Scientist: The target is galactokinase from Alphaproteobacteria: MTDTFLRAFGRAPAVEASAPGRVNLIGDHTDYAEGFCLPMPLDLETSVALAPAHAFRACSEGMGALLAFDPFGPPRGDWTDYIAGPLAELAKAGYEVPPVEVSVCSSVPSGAGLSSSAALEVATLRAMLALTGQTLPDAEVARLAQAGENNYCGVQCGILDQMASAVGRPAQALLLDCRTNTGRLITVPPDFHFAIVHCGEPRRLADAAYNARRQATAEAARHLGLPALRDADAGALSVLSDGEMLKRARHVVTENKRVLAAASALEADDLWRFGALMNESHASLARDFEVSTPALDRLVEGALEAGAAGARLTGAGFGGCIVALFPPDVLDWWPRIAAGNPAAWRVGDGA

The starting minibinder is: MRRRWRRVKLDIDDDELEELWDIAKDKDEDALREFLSDYFGVDEDDIEVKPVPVVSGSVKAIFFVFIEVDGKKDYAIIIGFDPSKLYMYERD

Backbone model:
């Protein structure tokens, strides 16, 4: 971290800040339906170092040359937009945003569904606030980060990633209510080991697939005369005659119930109930929401056969990662998974 | 007092293991419950067998089995499709 800024700009940074990536333990494709999700921080993070300068410039570890950017001008269409966007929103909220030189160092894999963009956004806001002696509650940092992504980057996202990065705590899961943008931290019992494994397939077309599913859930809610699918129950499902609309709605309605049940399972130290809910979630994501792949399905099966109590795809799907819950004393799970999944790689663990 | 799950080994000979896997491959939940009832010396009503929803459409079966013995010990068993894939956990 420190060396990256020094090499790029010939001086020490004035401040450094960091934010973690996140893994969603259960509750995917529910945030844009005003539902529930249950993320926790990863043991991987993004760090941002900055110092006052005459103009905004950024570099990233392992990337090419310095890039000039402008939070108050149009987006560039590259990774610097995830720095500029949050800073633009911070300024719009009335906070001081002087020109800075910025260096970024991250261990969060990009494009893997582990919120590398949110970690960068939150770390950037934290660093700027530290530089200027200004403070915001973590939930407001998350809101500004989300706004930067929505307004500056043009990516319509729920708040899950930004809340998990800004509010999350090690060894705790965040039960997030995506309607109220509020959350409750729940201790993850020490016997719960969450492992994250990448299936080896990039998340191609994940943004398009995410937007299509967002539209489908909005259409299902409108057809039912509801503000959001969060408000739907089993009775509402029985009146849907369109097979695709029924499948999409059924996933959201049952996934919200699974999230609440999973939160209760953490509170009860009920590892096997939590694992069963993860397995049901994966089946729902694969069969009803249709966002899994053969590689993700094989990897989930591989984790179960390696001794996991539960496993599911995590994030939007169409490639990327699974999360697996291992009981205590399962030390040889990775070689067992790898033997049947040669393209897979071990990403990290829940913090 | 809360008790923690720990990994244990199932003391099962080769003939018993082969019978167990034949039962599991056939997805015969009643026969599985009966086999484990005899093995652990408990009533079949104390054995809960839960198939895991496997989305690949495979003939494979993965079962979670939960057993309470004398109100003093709980077992959790993962029975996979491969005869070498058996995981047993104990909590007392």
């Amino acid at each position: 971290m420190t060396d990256t800024f020094l090499r790029a700009f010939g001086r020490a940074p004035a401040v450094e800040a960091s934010a973690p990536g996140r893994v969603n333990l259960i509750g995917d494709h529910t945030d844009y339906a005003e539902g529930f999700c249950l993320p926790m921080p990863l043991d991987l993070e993004t760090s941002v170092a900055l110092a006052p300068a005459h103009a905004f410039r950024a570099c990233s570890e392992g990337m090419g040359a310095l890039l000039a950017f402008d939070p108050f001008g149009p987006p560039r269409g590259d990774w610097t937009d995830y720095i500029a966007g949050p800073l633009a929103e911070l300024a719009k909220a009335g906070y001081e945003v002087p020109p800075v030189e910025v260096s970024v160092c991250s261990s969060v894999p990009s494009g893997a569904g582990l919120s590398s963009s949110a970690a960068l956004e939150v770390a950037t806001l934290r660093a700027m606030l530290a530089l200027t002696g200004q403070t915001l509650p973590d939930a407001e940092v998350a809101r500004l980060a989300q706004a930067g992504e929505n307004n500056y980057c043009g990516v319509q996202c729920g708040i899950l990633d930004q809340m998990a990065s800004a509010v999350g705590r090690p060894a705790q899961a965040l039960l997030l209510d995506c309607r109220t943008n509020t959350g409750r931290l729940i201790t993850v019992p020490p016997d719960f080991h969450f492992a994250i494994v990448h299936c080896g397939e990039p998340r191609r077309l994940a943004d398009a697939a995410y937007n299509a599913r967002r539209q489908a859930t909005a259409e299902a809610a409108r057809h039912l005369g509801l503000p959001a699918l969060r408000d739907a129950d089993a009775g509402a499902l029985s009146v849907l005659s369109d097979g695709e609309m029924l499948k999409r709605a059924r996933h959201v309605v049952t996934e919200n119930k699974r999230v609440l049940a999973a939160a209760s399972a953490l509170e009860a130290d009920d590892l096997w109930r939590f694992g069963a809910l993860m397995n049901e979630s994966h089946a729902s994501l694969a069969r009803d929401f249709e966002v899994s792949t053969p590689a993700l399905d094989r990897l989930v099966e591989g984790a179960l056969e390696a001794g996991a109590a539960g496993a599911r795809l995590t994030g939007a799907g169409f490639g990327g990662c699974i999360v697996a819950l291992f009981p205590p004393d399962v030390l040889d799970w990775w070689p067992r998974i790898a033997a049947g999944n040669p393209a897979a790689w071990r990403v990290g663990d829940g913090a | 007092m809360r008790r923690r799950w720990r990994r244990v080994k199932l003391d099962i000979d080769d003939d018993e293991l082969e019978e167990l896997w034949d039962i599991a491959k056939d997805k015969d939940e009643d026969a599985l419950r009966e086999f484990l009832s005899d093995y652990f010396g408990v009533d079949e009503d104390d054995i809960e067998v839960k198939p895991v929803p496997v989305v690949s459409g495979s003939v494979k079966a993965i079962f979670f089995v939960f057993i309470e013995v004398d109100g003093k010990k709980d077992y959790a068993i993962i029975i996979g499709f491969d005869p070498s894939k058996l995981y047993m956990y104990e909590r007392d």

Colleague: Every structure and binding outcome here is predicted, and none is measured.

Scientist: The first step changes binder P53, which rests on target N279 and A283, I78, on W272 and G307, and F81, on E305. What is the expected binding outcome of P53Y, I78V and F81K?

Colleague: Probably greatly diminished binding, with no reliable pose. Valine may cover target W272 less well, and lysine removes an aromatic surface, but the three effects can't be separated. The starting design remains our template.

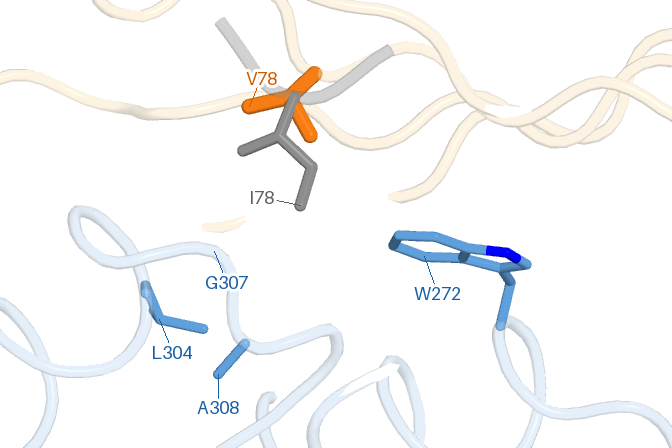
Binder I78V near target W272 and G307, with the old side chain gray, the new one orange and target residues blue. Here and below, any dashes link polar atoms that lie close in one sampled model; the text goes by what most predictions agree on, which may be fewer bonds.

Scientist: Next, P53Y comes with V55P and F64E. Binder V55 touches target A283, A286, R287 and D297, while F64 lies against W272 and A309. Does this improve binding, or is it a liability?

Colleague: It's a severe predicted liability, and the template stays. No dependable complex emerges. I suspect F64E, since burying a carboxylate against tryptophan and alanine is costly.

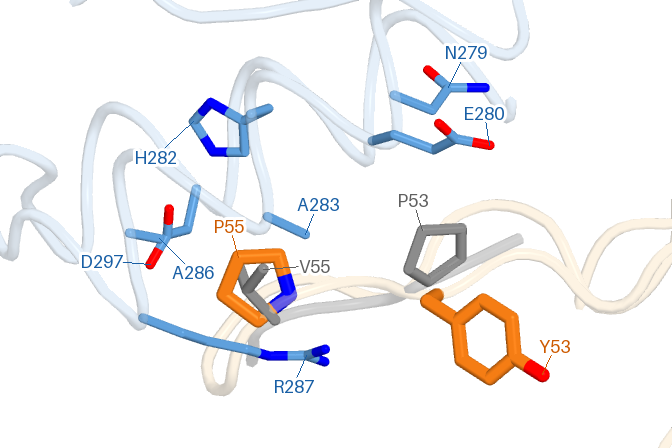
Binder V55P and P53Y, overlaid on the template pose, near target A283, R287 and D297.

Scientist: What consequence does pairing F64E with F81K have, replacing the binder's rings at target W272 and E305?

Colleague: Predicted binding becomes much weaker, with no trustworthy placement. Both substitutions trade aromatic packing for charge, and any attraction between the lysine and target E305 seems insufficient to compensate. Neither is kept.

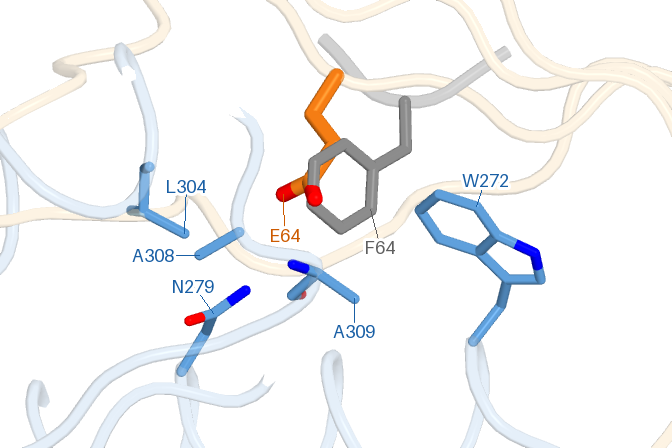
Binder F64E, overlaid on the template pose, near target W272, L304 and A309.

Scientist: Binder Y87 hydrogen-bonds to the target's E305 backbone and R336. Binder Y89 touches W272, P327 and V330 and bonds to the G307 backbone. Classify the effect of Y87R with Y89I on binding as increased, decreased or unchanged.

Colleague: Sharply decreased in the prediction, so the template stands. The pose is unresolved, but isoleucine has neither the broad ring nor the hydroxyl of Y89, which may matter beside target W272. Y87R could also contribute.

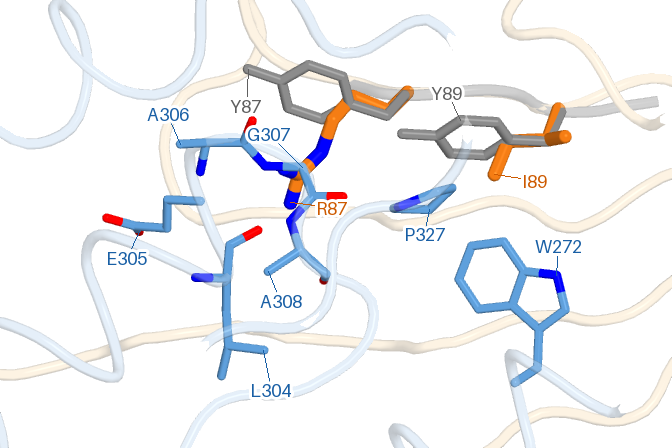
Binder Y87R and Y89I, overlaid on the template pose, near target W272, E305 and G307.

Scientist: Binder R7 only grazes target D329, while Y87 has those hydrogen bonds. Before I put R7E with Y87F on the order sheet, does it hurt binding?

Colleague: Yes, modelled binding suffers badly, leaving no credible pose, so both are dropped. The glutamate may repel target D329, and phenylalanine lacks tyrosine's hydrogen-bonding hydroxyl. This doesn't establish that position 87 needs tyrosine.

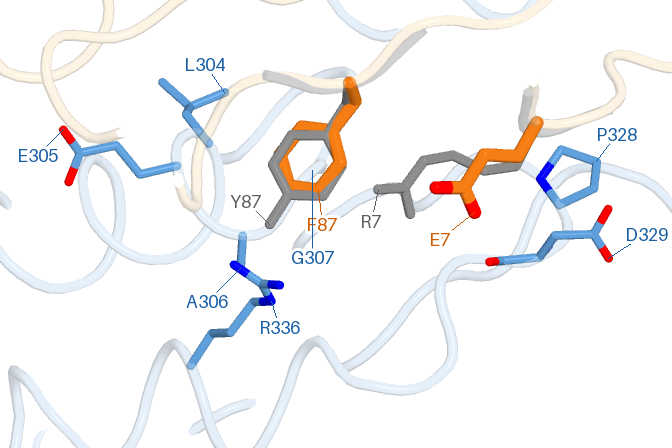
Binder Y87F and R7E, overlaid on the template pose, near target E305, D329 and R336.

Scientist: Binder R4 forms a salt bridge with target D191, and P53 sits on N279 and A283. Do R4V and P53V sacrifice binding strength?

Colleague: Yes, much of the predicted strength is sacrificed, and the template is unchanged. There is no firm pose to inspect. Losing the salt bridge is a plausible cause, though replacing proline could also loosen its loop.

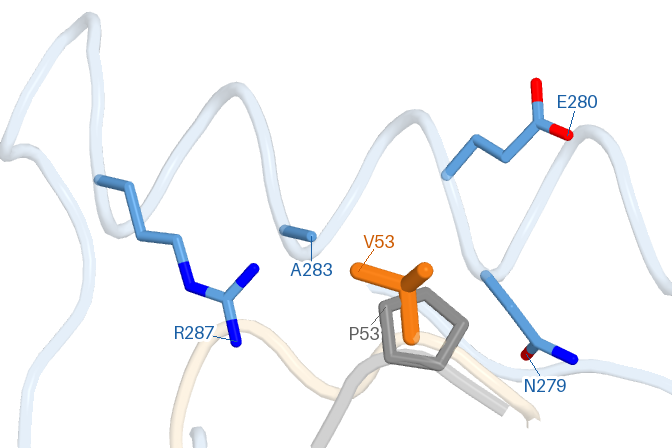
Binder P53V, overlaid on the template pose, near target N279 and A283.

Scientist: Now P53Y and V55P, in the binder loop over target A283, come with Y87K, replacing the tyrosine bonded to E305 and R336. What outcome is expected?

Colleague: Probably greatly improved binding, and this becomes the template. The pose shifts. Binder Y53 lies against target A283, A286 and R287, P55 keeps D297, and K87 only brushes G307 and V330. Binder W5 gains contact with target L271 and a hydrogen bond to D270, while some contacts go, including binder V54's backbone bond to R287.

Tyrosine may take over the surface V55 covered while proline stiffens the loop, though no substitution is isolated. The same pair fares poorly alongside F64E, which strengthens my suspicion of that glutamate.

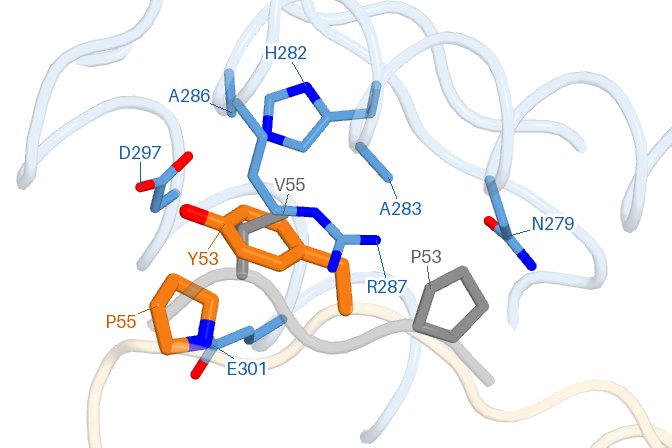
Binder P53Y and V55P near target A283, A286, R287 and D297.

Scientist: In this template, binder R3 scarcely reaches target D269, while Y89 leans on W272 and hydrogen-bonds to D329. Is R3S with Y89N an improvement or a liability?

Colleague: A major predicted liability, without a convincing complex, so neither carries forward. Asparagine is probably too short to replace tyrosine's packing and reach. R3S also removes a positive charge near an acidic patch.

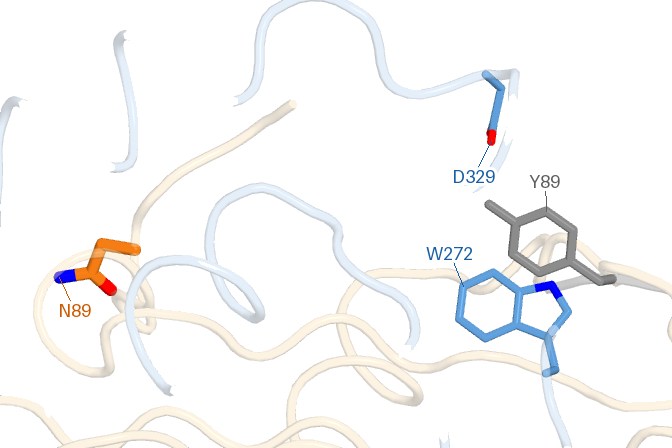
Binder Y89N, overlaid on the template pose, near target W272 and D329.

Scientist: Binder W5 bonds to target D270 and touches L271 and W272. Binder F64 now meets W272, A276 and A309. What consequence do W5Y and F64E have?

Colleague: Computed binding becomes far weaker and the placement uncertain, so we keep the template. Again, charge in a hydrophobic patch is the likely problem, although the smaller ring at position 5 may add to it.

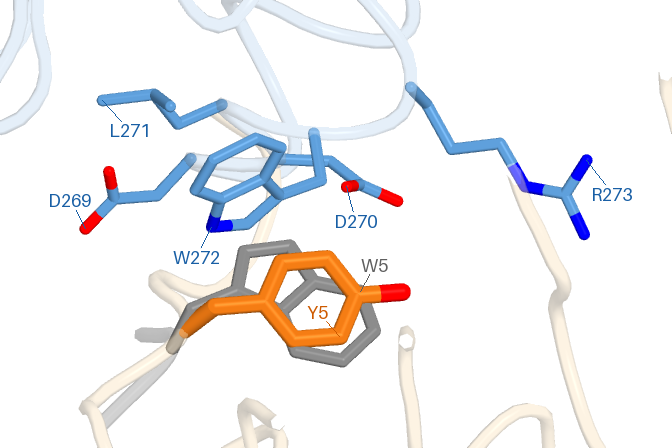
Binder W5Y, overlaid on the template pose, near target D270, L271 and W272.

Scientist: Binder A76 touches target W272, and S84 has no lasting target contact. How would you classify binding after A76V with S84V?

Colleague: Increased, by prediction, and both join the template. Binder V76 still touches W272, and V84 still has no steady partner. Binder R2 gains a salt bridge to target D191, while W5 and F64 lose some packing and K87 approaches the like-charged target R336. Valine suits a strand and may fill the space beside W272 better, but I can't exclude a contribution from S84V.

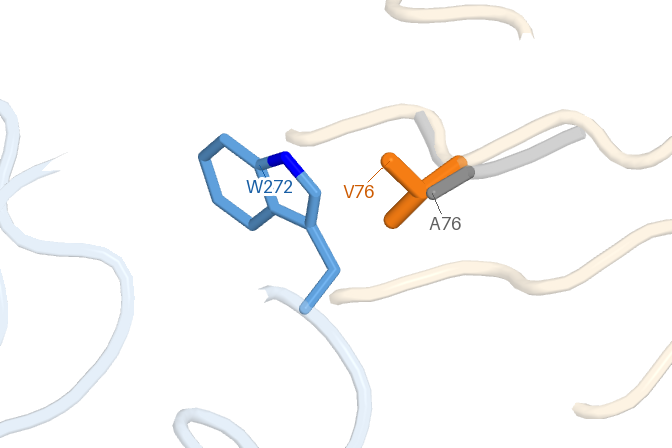
Binder A76V beside target W272.

Scientist: Binder K50 forms a salt bridge with target E280, touches A276 and sits near R273. Before I order K50R with V76E, replacing that valine on W272, does it hurt binding?

Colleague: Yes, expected binding suffers heavily, with no reliable arrangement, and the template stays. K50R preserves the charge, so glutamate against target W272 is the likelier cause, though a bulkier arginine near R273 could be unfavorable too.

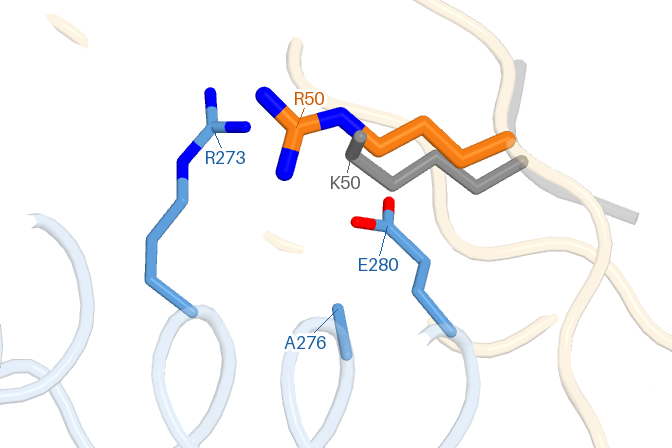
Binder K50R, overlaid on the template pose, near target R273, A276 and E280.

Scientist: Binder E48 pairs with target R273, P55 touches D297, and F66 covers W272, R273 and A276. Do E48K, P55N and F66Q sacrifice strength?

Colleague: Yes, predicted strength falls steeply, and none is retained. Without a settled pose, I can only infer that lysine repels target R273, glutamine gives up aromatic packing, or asparagine relaxes the loop.

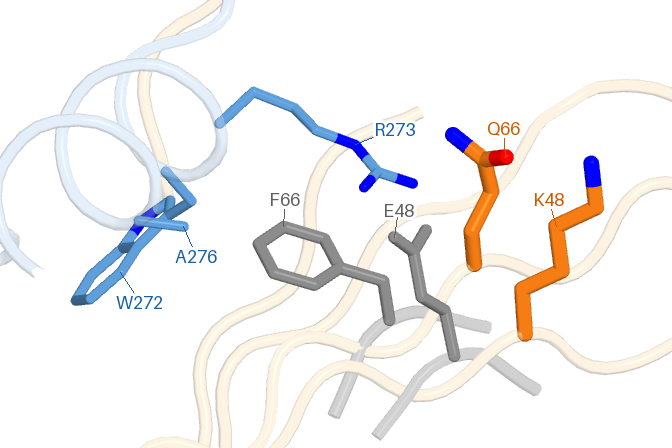
Binder F66Q and E48K, overlaid on the template pose, near target W272, R273 and A276.

Scientist: Binder V54 rests on target E301, and F81 on L304 and E305. What do you expect from V54L with F81W?

Colleague: Probably about unchanged binding, so the template stays. Binder L54 touches both target E301 and E305, while W81 makes no steady contact. Binder G57 and S58 gain hydrogen bonds to those glutamates, but R2 loses its salt bridges and Y53 leaves target A283. The gains and losses may cancel.

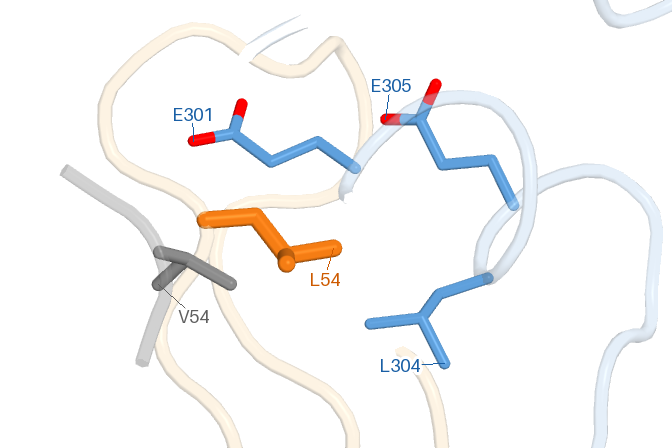
Binder V54L near target E301, L304 and E305.

Scientist: Which design comes out best overall?

Colleague: The one carrying P53Y, V55P, A76V, S84V and Y87K, with a confidently modelled interface and far better predicted binding than the start: MRRRWRRVKLDIDDDELEELWDIAKDKDEDALREFLSDYFGVDEDDIEVKPVYVPSGSVKAIFFVFIEVDGKKDYVIIIGFDPVKLKMYERD

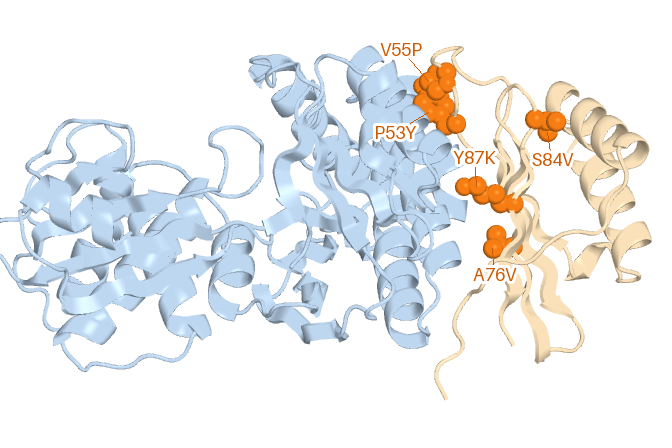
The final complex, with the target pale blue, the binder pale orange and side chains differing from the start as orange spheres.

Scientist: What does this target want from a binder?

Colleague: The predictions favor a hydrophobic cluster around target W272, with aromatic binder residues at 5, 64, 66 and 89 and branched aliphatic ones at 76 and 78. Binder W5 and Y89 also hydrogen-bond to target D270 and D329.

They favor a binder loop with Y53 against the target helix from H282 to R287, P55 on D297, and S56 and S58 bonding to E301, with hydrophobic I62 and F81 covering L304 nearby. Position 87 can do without tyrosine in this arrangement.

Around the edges they favor complementary charges: binder arginines at 2, 4, 7 and 91 facing target aspartates, E48 facing R273, and K50 facing E280. They disfavor charged or small polar replacements around W272, and removing or reversing those paired charges. Since every step combines substitutions, these preferences for individual positions remain inferences.